# Fitting a helical minibinder to a cyclophilin-like protein

The surface this binder covers has two parts: a greasy helix at the target's N-terminus, and a patch of strands and loops rich in tyrosine, serine and asparagine. The target is a cyclophilin-like domain-containing protein from Bacteroidota, and the binder is an 85-residue minibinder with three helices. All structures here are models, and the effects on binding are estimates that no experiment has tested.

Target sequence: MKYLITTIVMLVSLSLSMSSCGKDNEQKITSESTDNDGQTDNPTGSKMKVTIGTAVFTATFNSNAAATAFKARLPVTLNMTELNGNEKYFDLPVALPANASNPGTIHTGDLLLYGSNTLVLFYKTFSTSYSYTRIARVDNPAGLVAALGSGNATVKFELQ

Starting binder: DIQEFFEEVREEFREIEKEFAKDLKEAKKSGLKKEVKSYYKMQFRQLQFQVQQKYEELDPDGENSEELFSIAKEYQDRFNKVLAQ

Predicted structure:
């Protein structure tokens, strides 16, 4: 028990000297121009298409300022980083208007904001003691885990 | 044993906050502020995950969930203050 928590602290101390693995996320927002021809006339804007490789999912936006701000930035394609075996995340270059609260239970397919600029796509269901701002949720997450894979994942978000 | 766990959790959160504050101060001088923030955000989120996992092993009925929420809120707020610098 103590050993596992202590190991994490040691990794934090050592990893500072290894700042070379700090991948700058600027390159991960490079596909903005390639997908505009696929845009349909979707008047609702309440739905989002999430594409991972050949897999396509539909998500529903929450009604809040952060979700609205993220929606206004679509389409985007993000190279999201694996963390903790339950999420892929991406540090957005611009802060969103966060209003964080404890969701109690995170669900597979939840798209949440950590802090003001870290977009997190969760692919497991679990209880949490930590605070997030809700952005969207994948309506039917069947196949999401397989589509995301075990490492980093390229995820395309666009209005449906 | 749950109180010993919570003391260990507080120690771990304090240590990562201290290291972050120190390295961020140096990064402002060297122009690496963004990289240090990104790194420590990732590390803090890994620590949060491990804390939650260990808590659920020790207290599967969640009888101490209010104390964990209090610790989580305190240290998430403290970390966010450093992040805002």
């Amino acid at each position: 028990m103590k050993y596992l928590i202590t190991t994490i602290v040691m990794l934090v101390s050592l990893s500072l000297s290894m700042s070379s693995c700090g991948k700058d996320n600027e390159q991960k927002i490079t596909s903005e121009s390639t997908d505009n021809d696929g845009q349909t006339d979707n008047p609702t804007g309440s739905k989002m298409k999430v594409t991972i490789g050949t897999a396509v999912f539909t998500a529903t936006f929450n009604s809040n300022a952060a979700a609205t701000a993220f929606k206004a930035r679509l389409p985007v394609t993000l190279n999201m980083t694996e963390l903790n075996g339950n999420e892929k995340y991406f540090d957005l270059p611009v802060a969103l208007p966060a209003n964080a609260s404890n969701p109690g239970t995170i669900h597979t397919g939840d798209l949440l904001l950590y802090g003001s600029n870290t977009l997190v796509l969760f692919y497991k269901t679990f209880s949490t003691s930590y605070s997030y701002t809700r952005i969207a949720r994948v309506d039917n997450p069947a196949g999401l885990v397989a589509a995301l894979g075990s490492g980093n994942a390229t995820v395309k978000f666009e209005l449906q | 044993d749950i109180q010993e766990f919570f003391e260990e959790v507080r120690e771990e959160f304090r240590e990562i906050e201290k290291e972050f504050a120190k390295d961020l101060k140096e990064a402002k001088k060297s122009g690496l502020k963004k990289e240090v923030k990104s790194y420590y955000k990732m590390q803090f989120r890994q620590l949060q995950f491990q804390v939650q996992q260990k808590y659920e092993e020790l207290d599967p009925d969640g009888e101490n969930s209010e104390e964990l929420f209090s610790i989580a809120k305190e240290y998430q707020d403290r970390f966010n203050k450093v992040l805002a610098q």

Each variant is built on and compared with the incumbent, the best design so far. Residues are the binder's unless marked as the target's.

## The N-terminal helix and the asparagine patch

The first variant combines Phe13Leu, Ile16Leu and Glu56Lys. Ile16 rests against target Val12, while Phe13 and Glu56 graze target Tyr130 and Ser127, respectively. The set is predicted to be severely damaging. No reliable bound arrangement emerges, and such light contacts do not explain why.

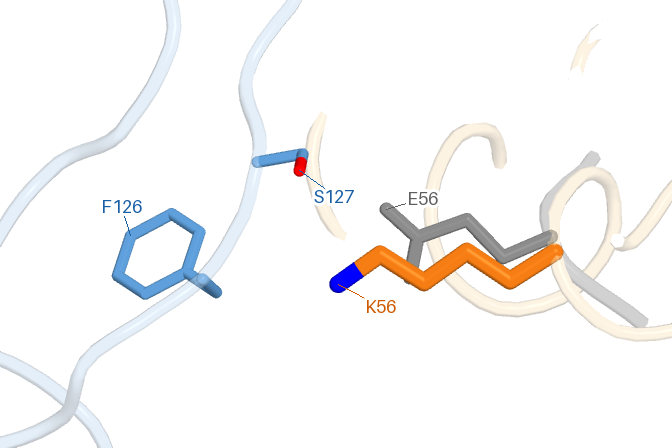
Glu56Lys overlaid on the earlier pose, with the old side chain gray, the new one orange, and target Phe126 and Ser127 blue. Only one of the repeated predictions is pictured each time, with dashes for its possible hydrogen bonds; the text counts only contacts that most of the models share.

Tyr40Ile and Phe49Ser remove two aromatic rings, the first brushing target Leu16 and the second lying against target Asn84 and Asn86. This is predicted to be damaging. Ile40 has no lasting partner and Ser49 reaches only target Asn84, so lost packing may be the cost.

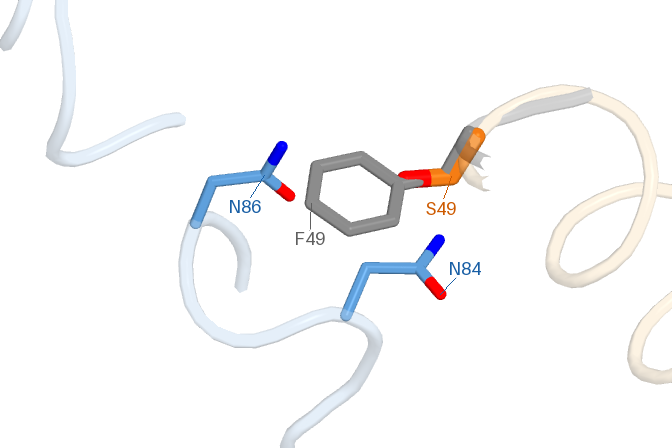
Phe49Ser beside target Asn84 and Asn86, with the old binder overlaid on the new pose.

Tyr40Glu and Glu56Ala alter residues that only skim target Leu16 and Ser127. The prediction is heavy damage, with no dependable pose. A charge may be unwelcome beside the greasy helix, though neither mutation is tested alone.

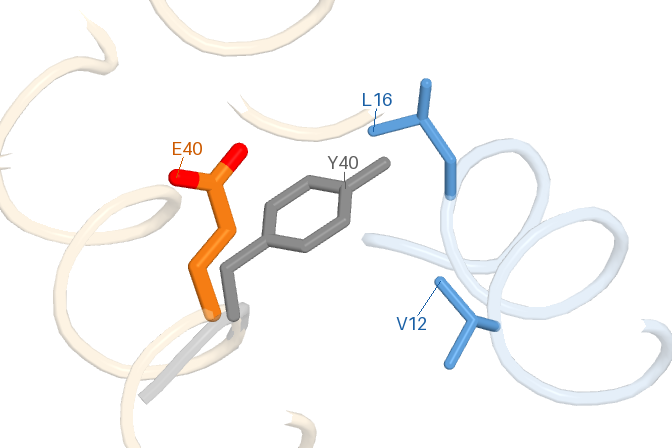
Tyr40Glu on the earlier pose, near target Val12 and Leu16.

## The serine-rich loop

On the third helix, Leu68Met changes a residue touching target Ser129, and Lys73Gln one with no regular partner. The pair is predicted to be advantageous and becomes the incumbent. Met68 keeps the contact, while Gln73 hydrogen-bonds to target Ser131 and the backbone of target Ser129. Glutamine's amide can both donate and accept hydrogen bonds, which plausibly suits this loop, although Met68 may contribute too.

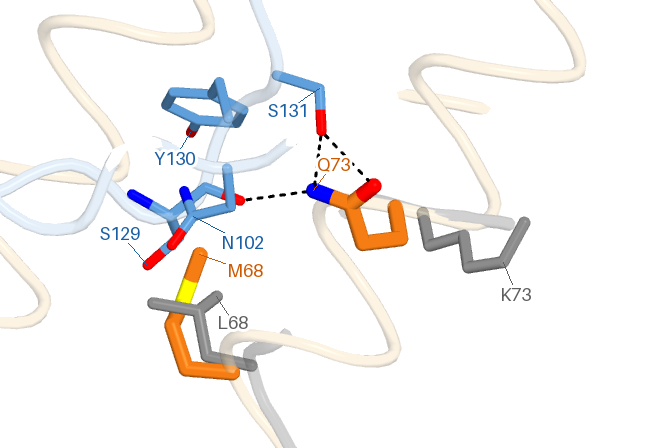
Lys73Gln and Leu68Met with target Asn102, Ser129, Tyr130 and Ser131.

## Along the target's helix

Next come Glu12Lys, Ser38Met and Glu56Ala. Glu12 touches target Ile5 and hydrogen-bonds to target Thr6, Ser38 bonds to target Asp91, and Glu56 grazes target Ser127. Together they are predicted to be very damaging. The binder cannot be placed reliably, perhaps because hydrogen bonds are disrupted at two sites.

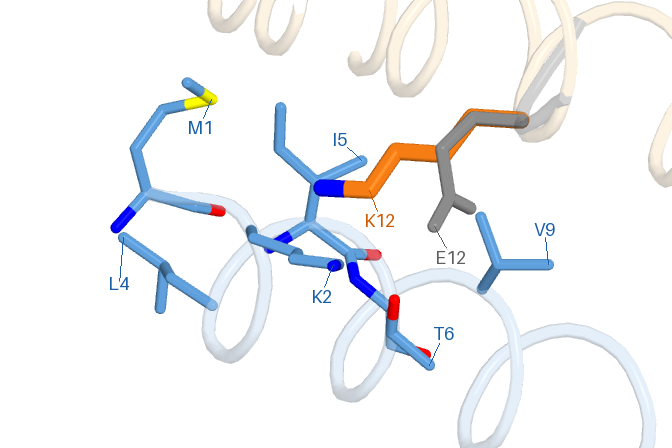
Glu12Lys on the earlier pose, near target Lys2, Ile5 and Thr6.

Ile16Val and Leu83Glu affect residues with no persistent target contact in the incumbent. The result is predicted to be strongly damaging, leaving no credible complex. The contacts offer no explanation.

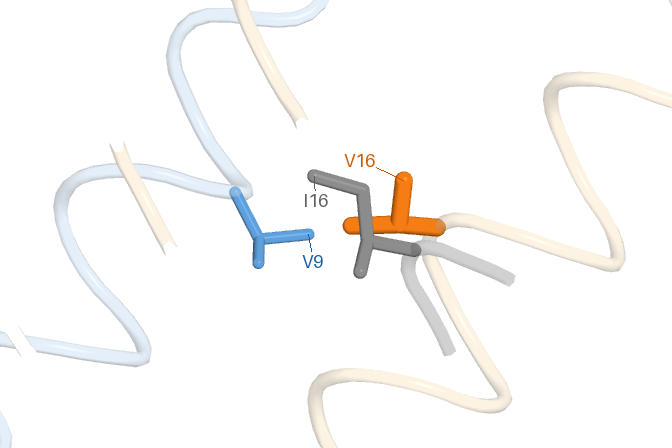
Ile16Val near target Val9.

Tyr40Pro and Leu47Asp replace second-helix residues that brush target Leu16 and Ile5. Severe damage is predicted. Pro40 finds no steady partner, Asp47 meets target Ile8, and hydrogen bonds elsewhere along the target's N-terminal stretch disappear. Proline probably strains the binder's helix, and aspartate is a poor match for isoleucine.

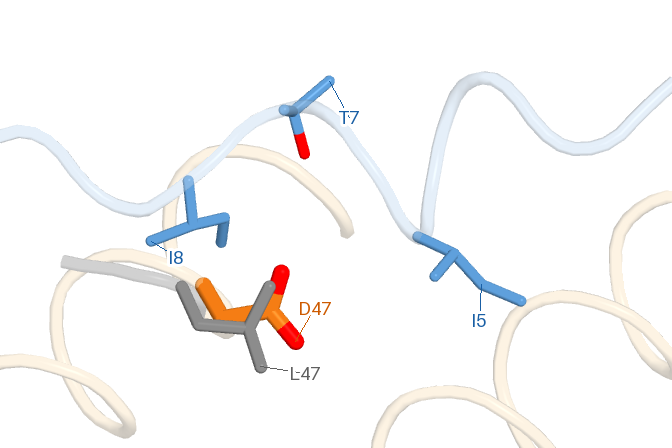
Leu47Asp among target Ile5, Thr7 and Ile8.

## The tyrosine patch and its surroundings

Arg45His is paired with Gln76Asn. Arg45 forms a salt bridge with target Glu87, leans on target Tyr114, and hydrogen-bonds to target Tyr132 and, through its backbone, target Asn84. Gln76 lies against target Tyr130 and Ser131, bonding to the latter's backbone. The variant is predicted to be highly damaging and has no trustworthy pose. Both shorter side chains may fall short of their partners, and histidine is usually uncharged.

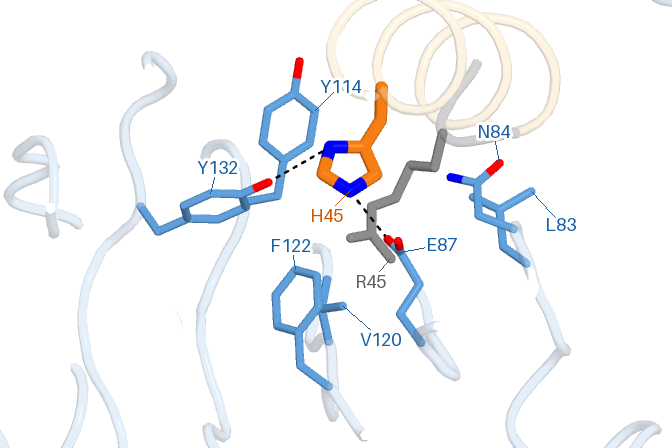
Arg45His with target Asn84, Glu87, Tyr114 and Tyr132.

Phe5Glu and Gln52Lys act at separate sites: Phe5 touches target Met1, while Gln52 sits against target Thr128 and hydrogen-bonds to the side chain and backbone of target Ser129. Predicted binding suffers badly, and the binder's placement becomes uncertain. Lysine cannot accept hydrogen bonds as glutamine does, which may matter alongside the lost ring.

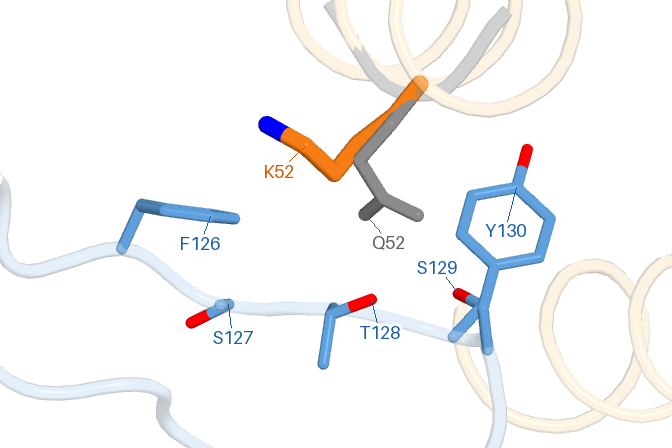
Gln52Lys on the earlier pose, beside target Thr128 and Ser129.

Met42Val changes a residue skimming target Leu83 and Tyr89, and Gln52Tyr replaces the same partner of target Thr128 and Ser129. This too is predicted to be very damaging, with no convincing complex. A bulky ring may be unable to reproduce glutamine's fit against the loop.

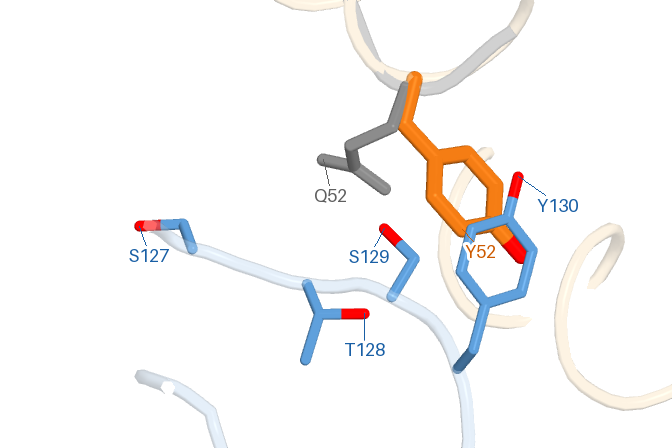
Gln52Tyr on the earlier pose, against target Ser127 through Tyr130.

Glu19Ala and Gln43Leu remove polar groups facing the target's helix, where Glu19 grazes target Ser13 and Gln43 contacts target Val12. They are predicted to be tolerated, with essentially no change, and the incumbent stays. Neither new residue holds a contact, suggesting that the old ones add little here.

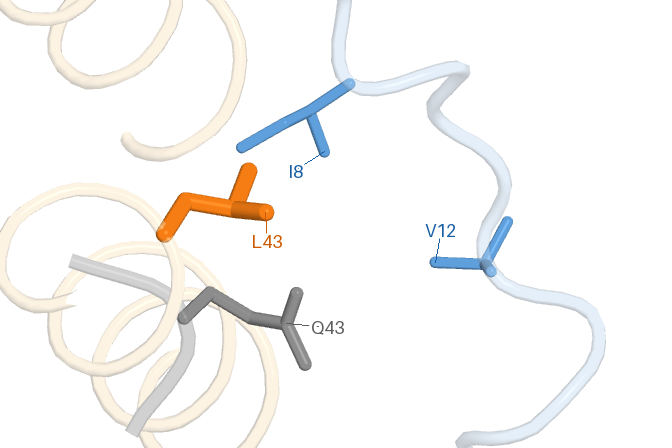
Gln43Leu near target Ile8 and Val12.

Ile16Val returns with Gln48Glu and Phe69Lys. Ile16 has no regular partner, Gln48 packs and hydrogen-bonds with target Tyr114 and Tyr130, and Phe69 touches target Asn102. The trio is predicted to be advantageous, and all three carry forward. In a shifted pose, Glu48 keeps both tyrosines, Lys69 reaches target Ser129 as well as Asn102, and Val16 stays out of steady contact. A carboxylate may accept the hydrogen bond from target Tyr114 more strongly, and lysine may suit the polar loops, but their shares cannot be separated.

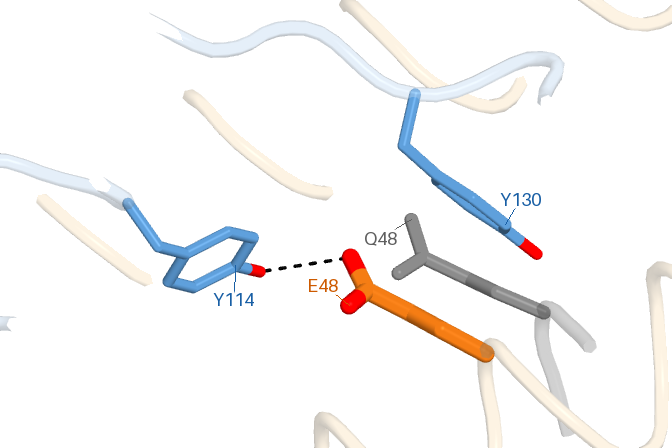
Gln48Glu with target Tyr114 and Tyr130.

Met42Ala trims a residue now resting on target Ser19, while Gln76Ile replaces the amide beside target Tyr130 and Ser131. The models predict a severely damaging effect. Ala42 contacts target Leu83, Ile76 retains only target Tyr130, and positions 73 and 76 both lose their hydrogen bonds to target Ser131. Leaving that serine unpartnered is a likely cost.

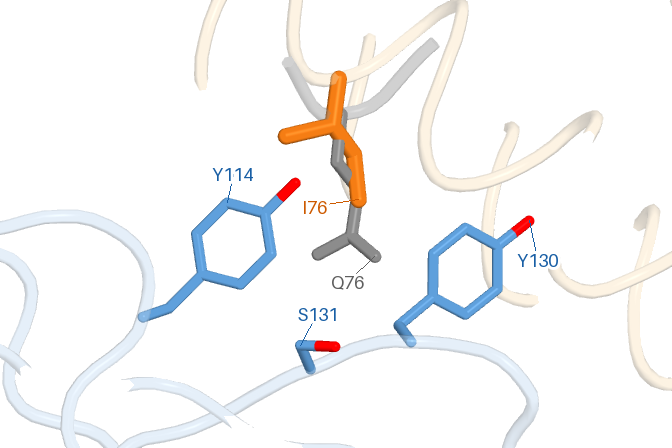
Gln76Ile with target Tyr114, Tyr130 and Ser131.

Glu48Trp and Gln52His put rings where Glu48 engages target Tyr114 and Tyr130 and Gln52 engages target Thr128 and Ser129. They are predicted to be highly damaging. The binder moves, and Trp48 keeps target Tyr130 but loses target Tyr114, while His52 bonds to target Ser127 and Ser129. Arg45 also loses its bond to target Asn84, so new loop contacts apparently cannot repay a disturbed center.

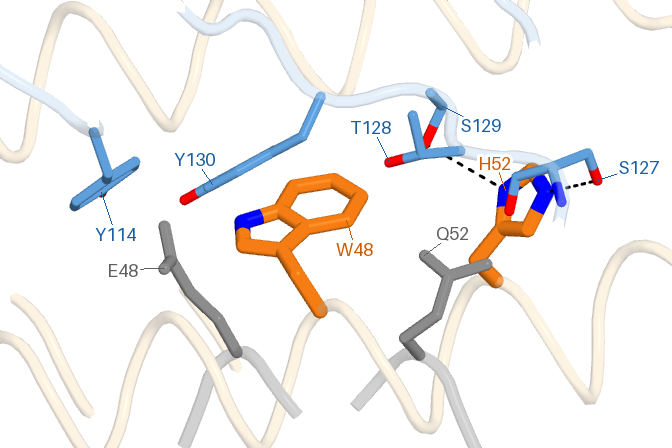
Gln52His and Glu48Trp with target Tyr114 and Ser127 through Tyr130.

Gln50Ile and Ala72Leu follow, at residues touching target Leu11 and the target's Ser129–Tyr130 pair, respectively. A large loss in binding is predicted. The pose changes, with Ile50 moving to target Ile8 and Leu72 keeping alanine's partners. The extra bulk at 72 may push the binder out of position, though the contacts do not settle this.

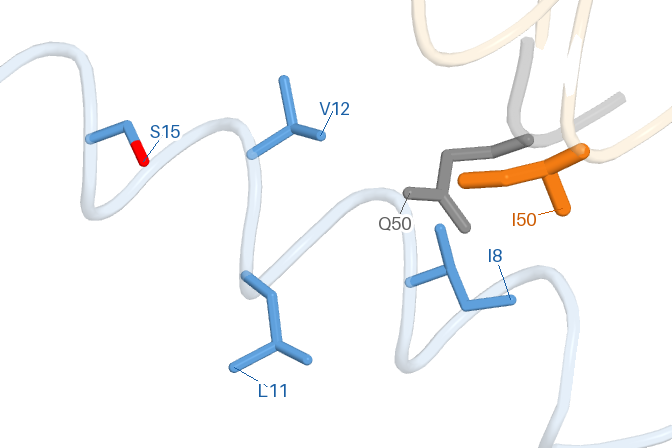
Gln50Ile along target Ile8, Leu11, Val12 and Ser15.

## The acidic strands and their rim

Arg45Ala and Lys69Met remove two positive charges. Arg45 engages target Asn84, Glu87, Tyr114 and Tyr132, and Lys69 touches target Asn102 and Ser129. The combination is predicted to be severely damaging. As with histidine at 45, no reliable pose remains, which points to the arginine's network without isolating it.

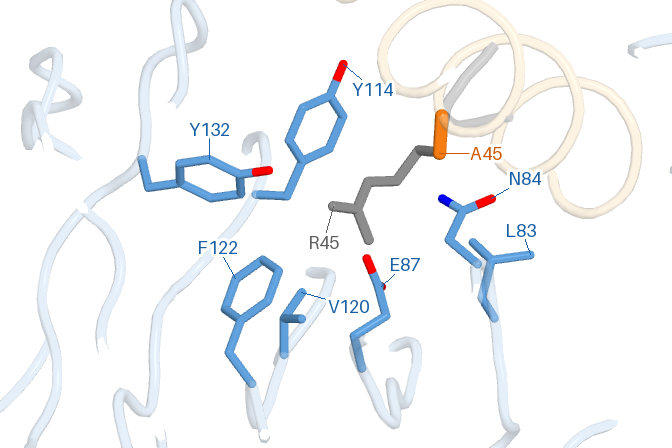
Arg45Ala on the earlier pose, facing target Glu87, Tyr114 and Tyr132.

Lys41Glu comes with Phe49His. Lys41 forms a salt bridge with target Asp91 and hydrogen-bonds to target Asn117 and Thr118, while Phe49 rests on target Asn84. These mutations are predicted to be very damaging, leaving the complex unresolved. Glutamate probably repels the aspartate and cannot replace lysine as a hydrogen-bond donor.

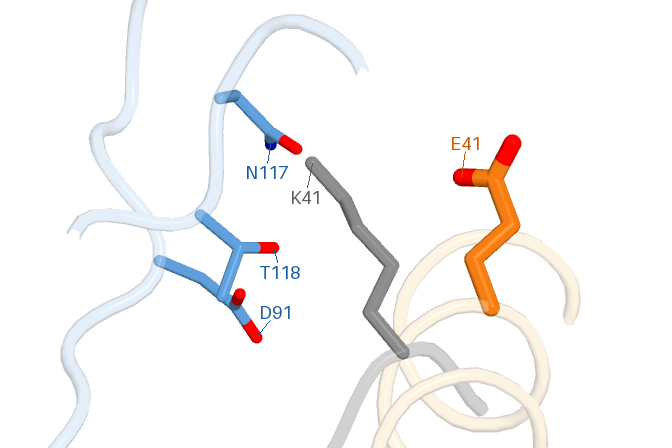
Lys41Glu with target Asp91, Asn117 and Thr118.

Asn80Met and Leu83Glu sit near the binder's C-terminus, where Asn80 grazes target Gly115 and Leu83 has no lasting partner. The pair is predicted to be advantageous and is kept. Met80 settles against target Tyr114 and Gly115, and Glu83 brushes target Asn117. Lys41 gives up its salt bridge and gains packing against target Tyr114. Better coverage of that ring, partly by flexible, nonpolar methionine, may explain the gain.

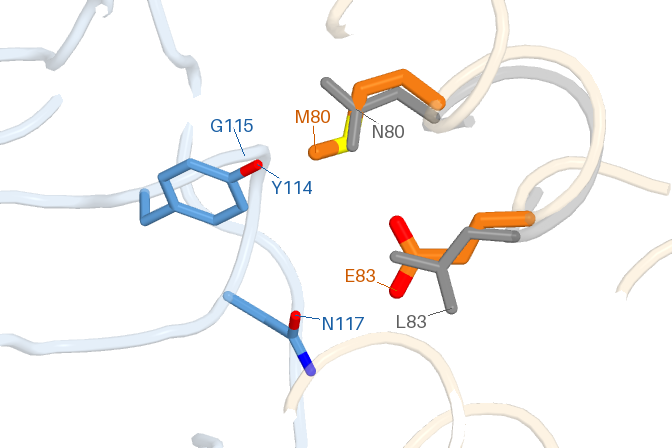
Asn80Met and Leu83Glu with target Tyr114, Gly115 and Asn117.

## The whole interface

This incumbent is the best design overall, with a confidently modeled interface and far better predicted binding than the start. It carries Ile16Val, Gln48Glu, Leu68Met, Phe69Lys, Lys73Gln, Asn80Met and Leu83Glu. Two of these, Ile16Val and Leu83Glu, are predicted to be strongly damaging as a pair in an earlier design, so context matters.

Final binder: DIQEFFEEVREEFREVEKEFAKDLKEAKKSGLKKEVKSYYKMQFRQLEFQVQQKYEELDPDGENSEEMKSIAQEYQDRFMKVEAQ

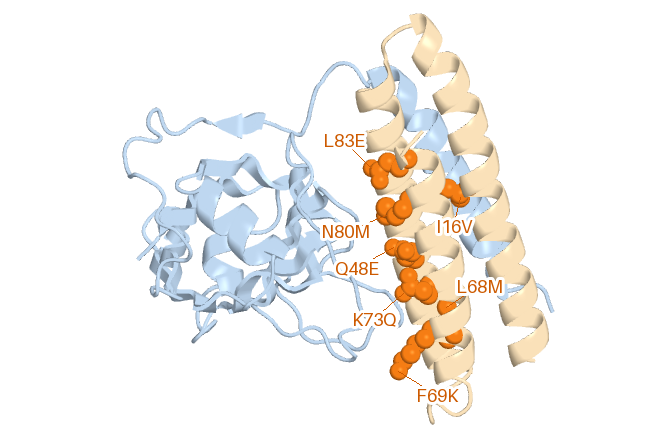
The final complex, with the target pale blue, the binder pale orange, and side chains that differ from the start as orange spheres.

Because mutations always come in groups, the preferences at single positions are inferences. The predictions favor a second helix with arginine at 45 for target Glu87 and Tyr132, a donor such as lysine at 41 for target Asn117 and Thr118, glutamate or glutamine at 48 against target Tyr114 and Tyr130, and phenylalanine at 49. Along the target's serine-rich loop they favor glutamines at 52, 73 and 76 and a small residue at 72, with methionine at 80 covering target Tyr114.

They argue against reversing the charge at 41, shortening 45 or 76, placing rings at 48 or 52, and introducing proline or acids at 40 and 47, which face the greasy helix. Tyr40 and Glu56 also appear worth keeping: their contacts are slight, yet every variant that replaces either is predicted to bind less well.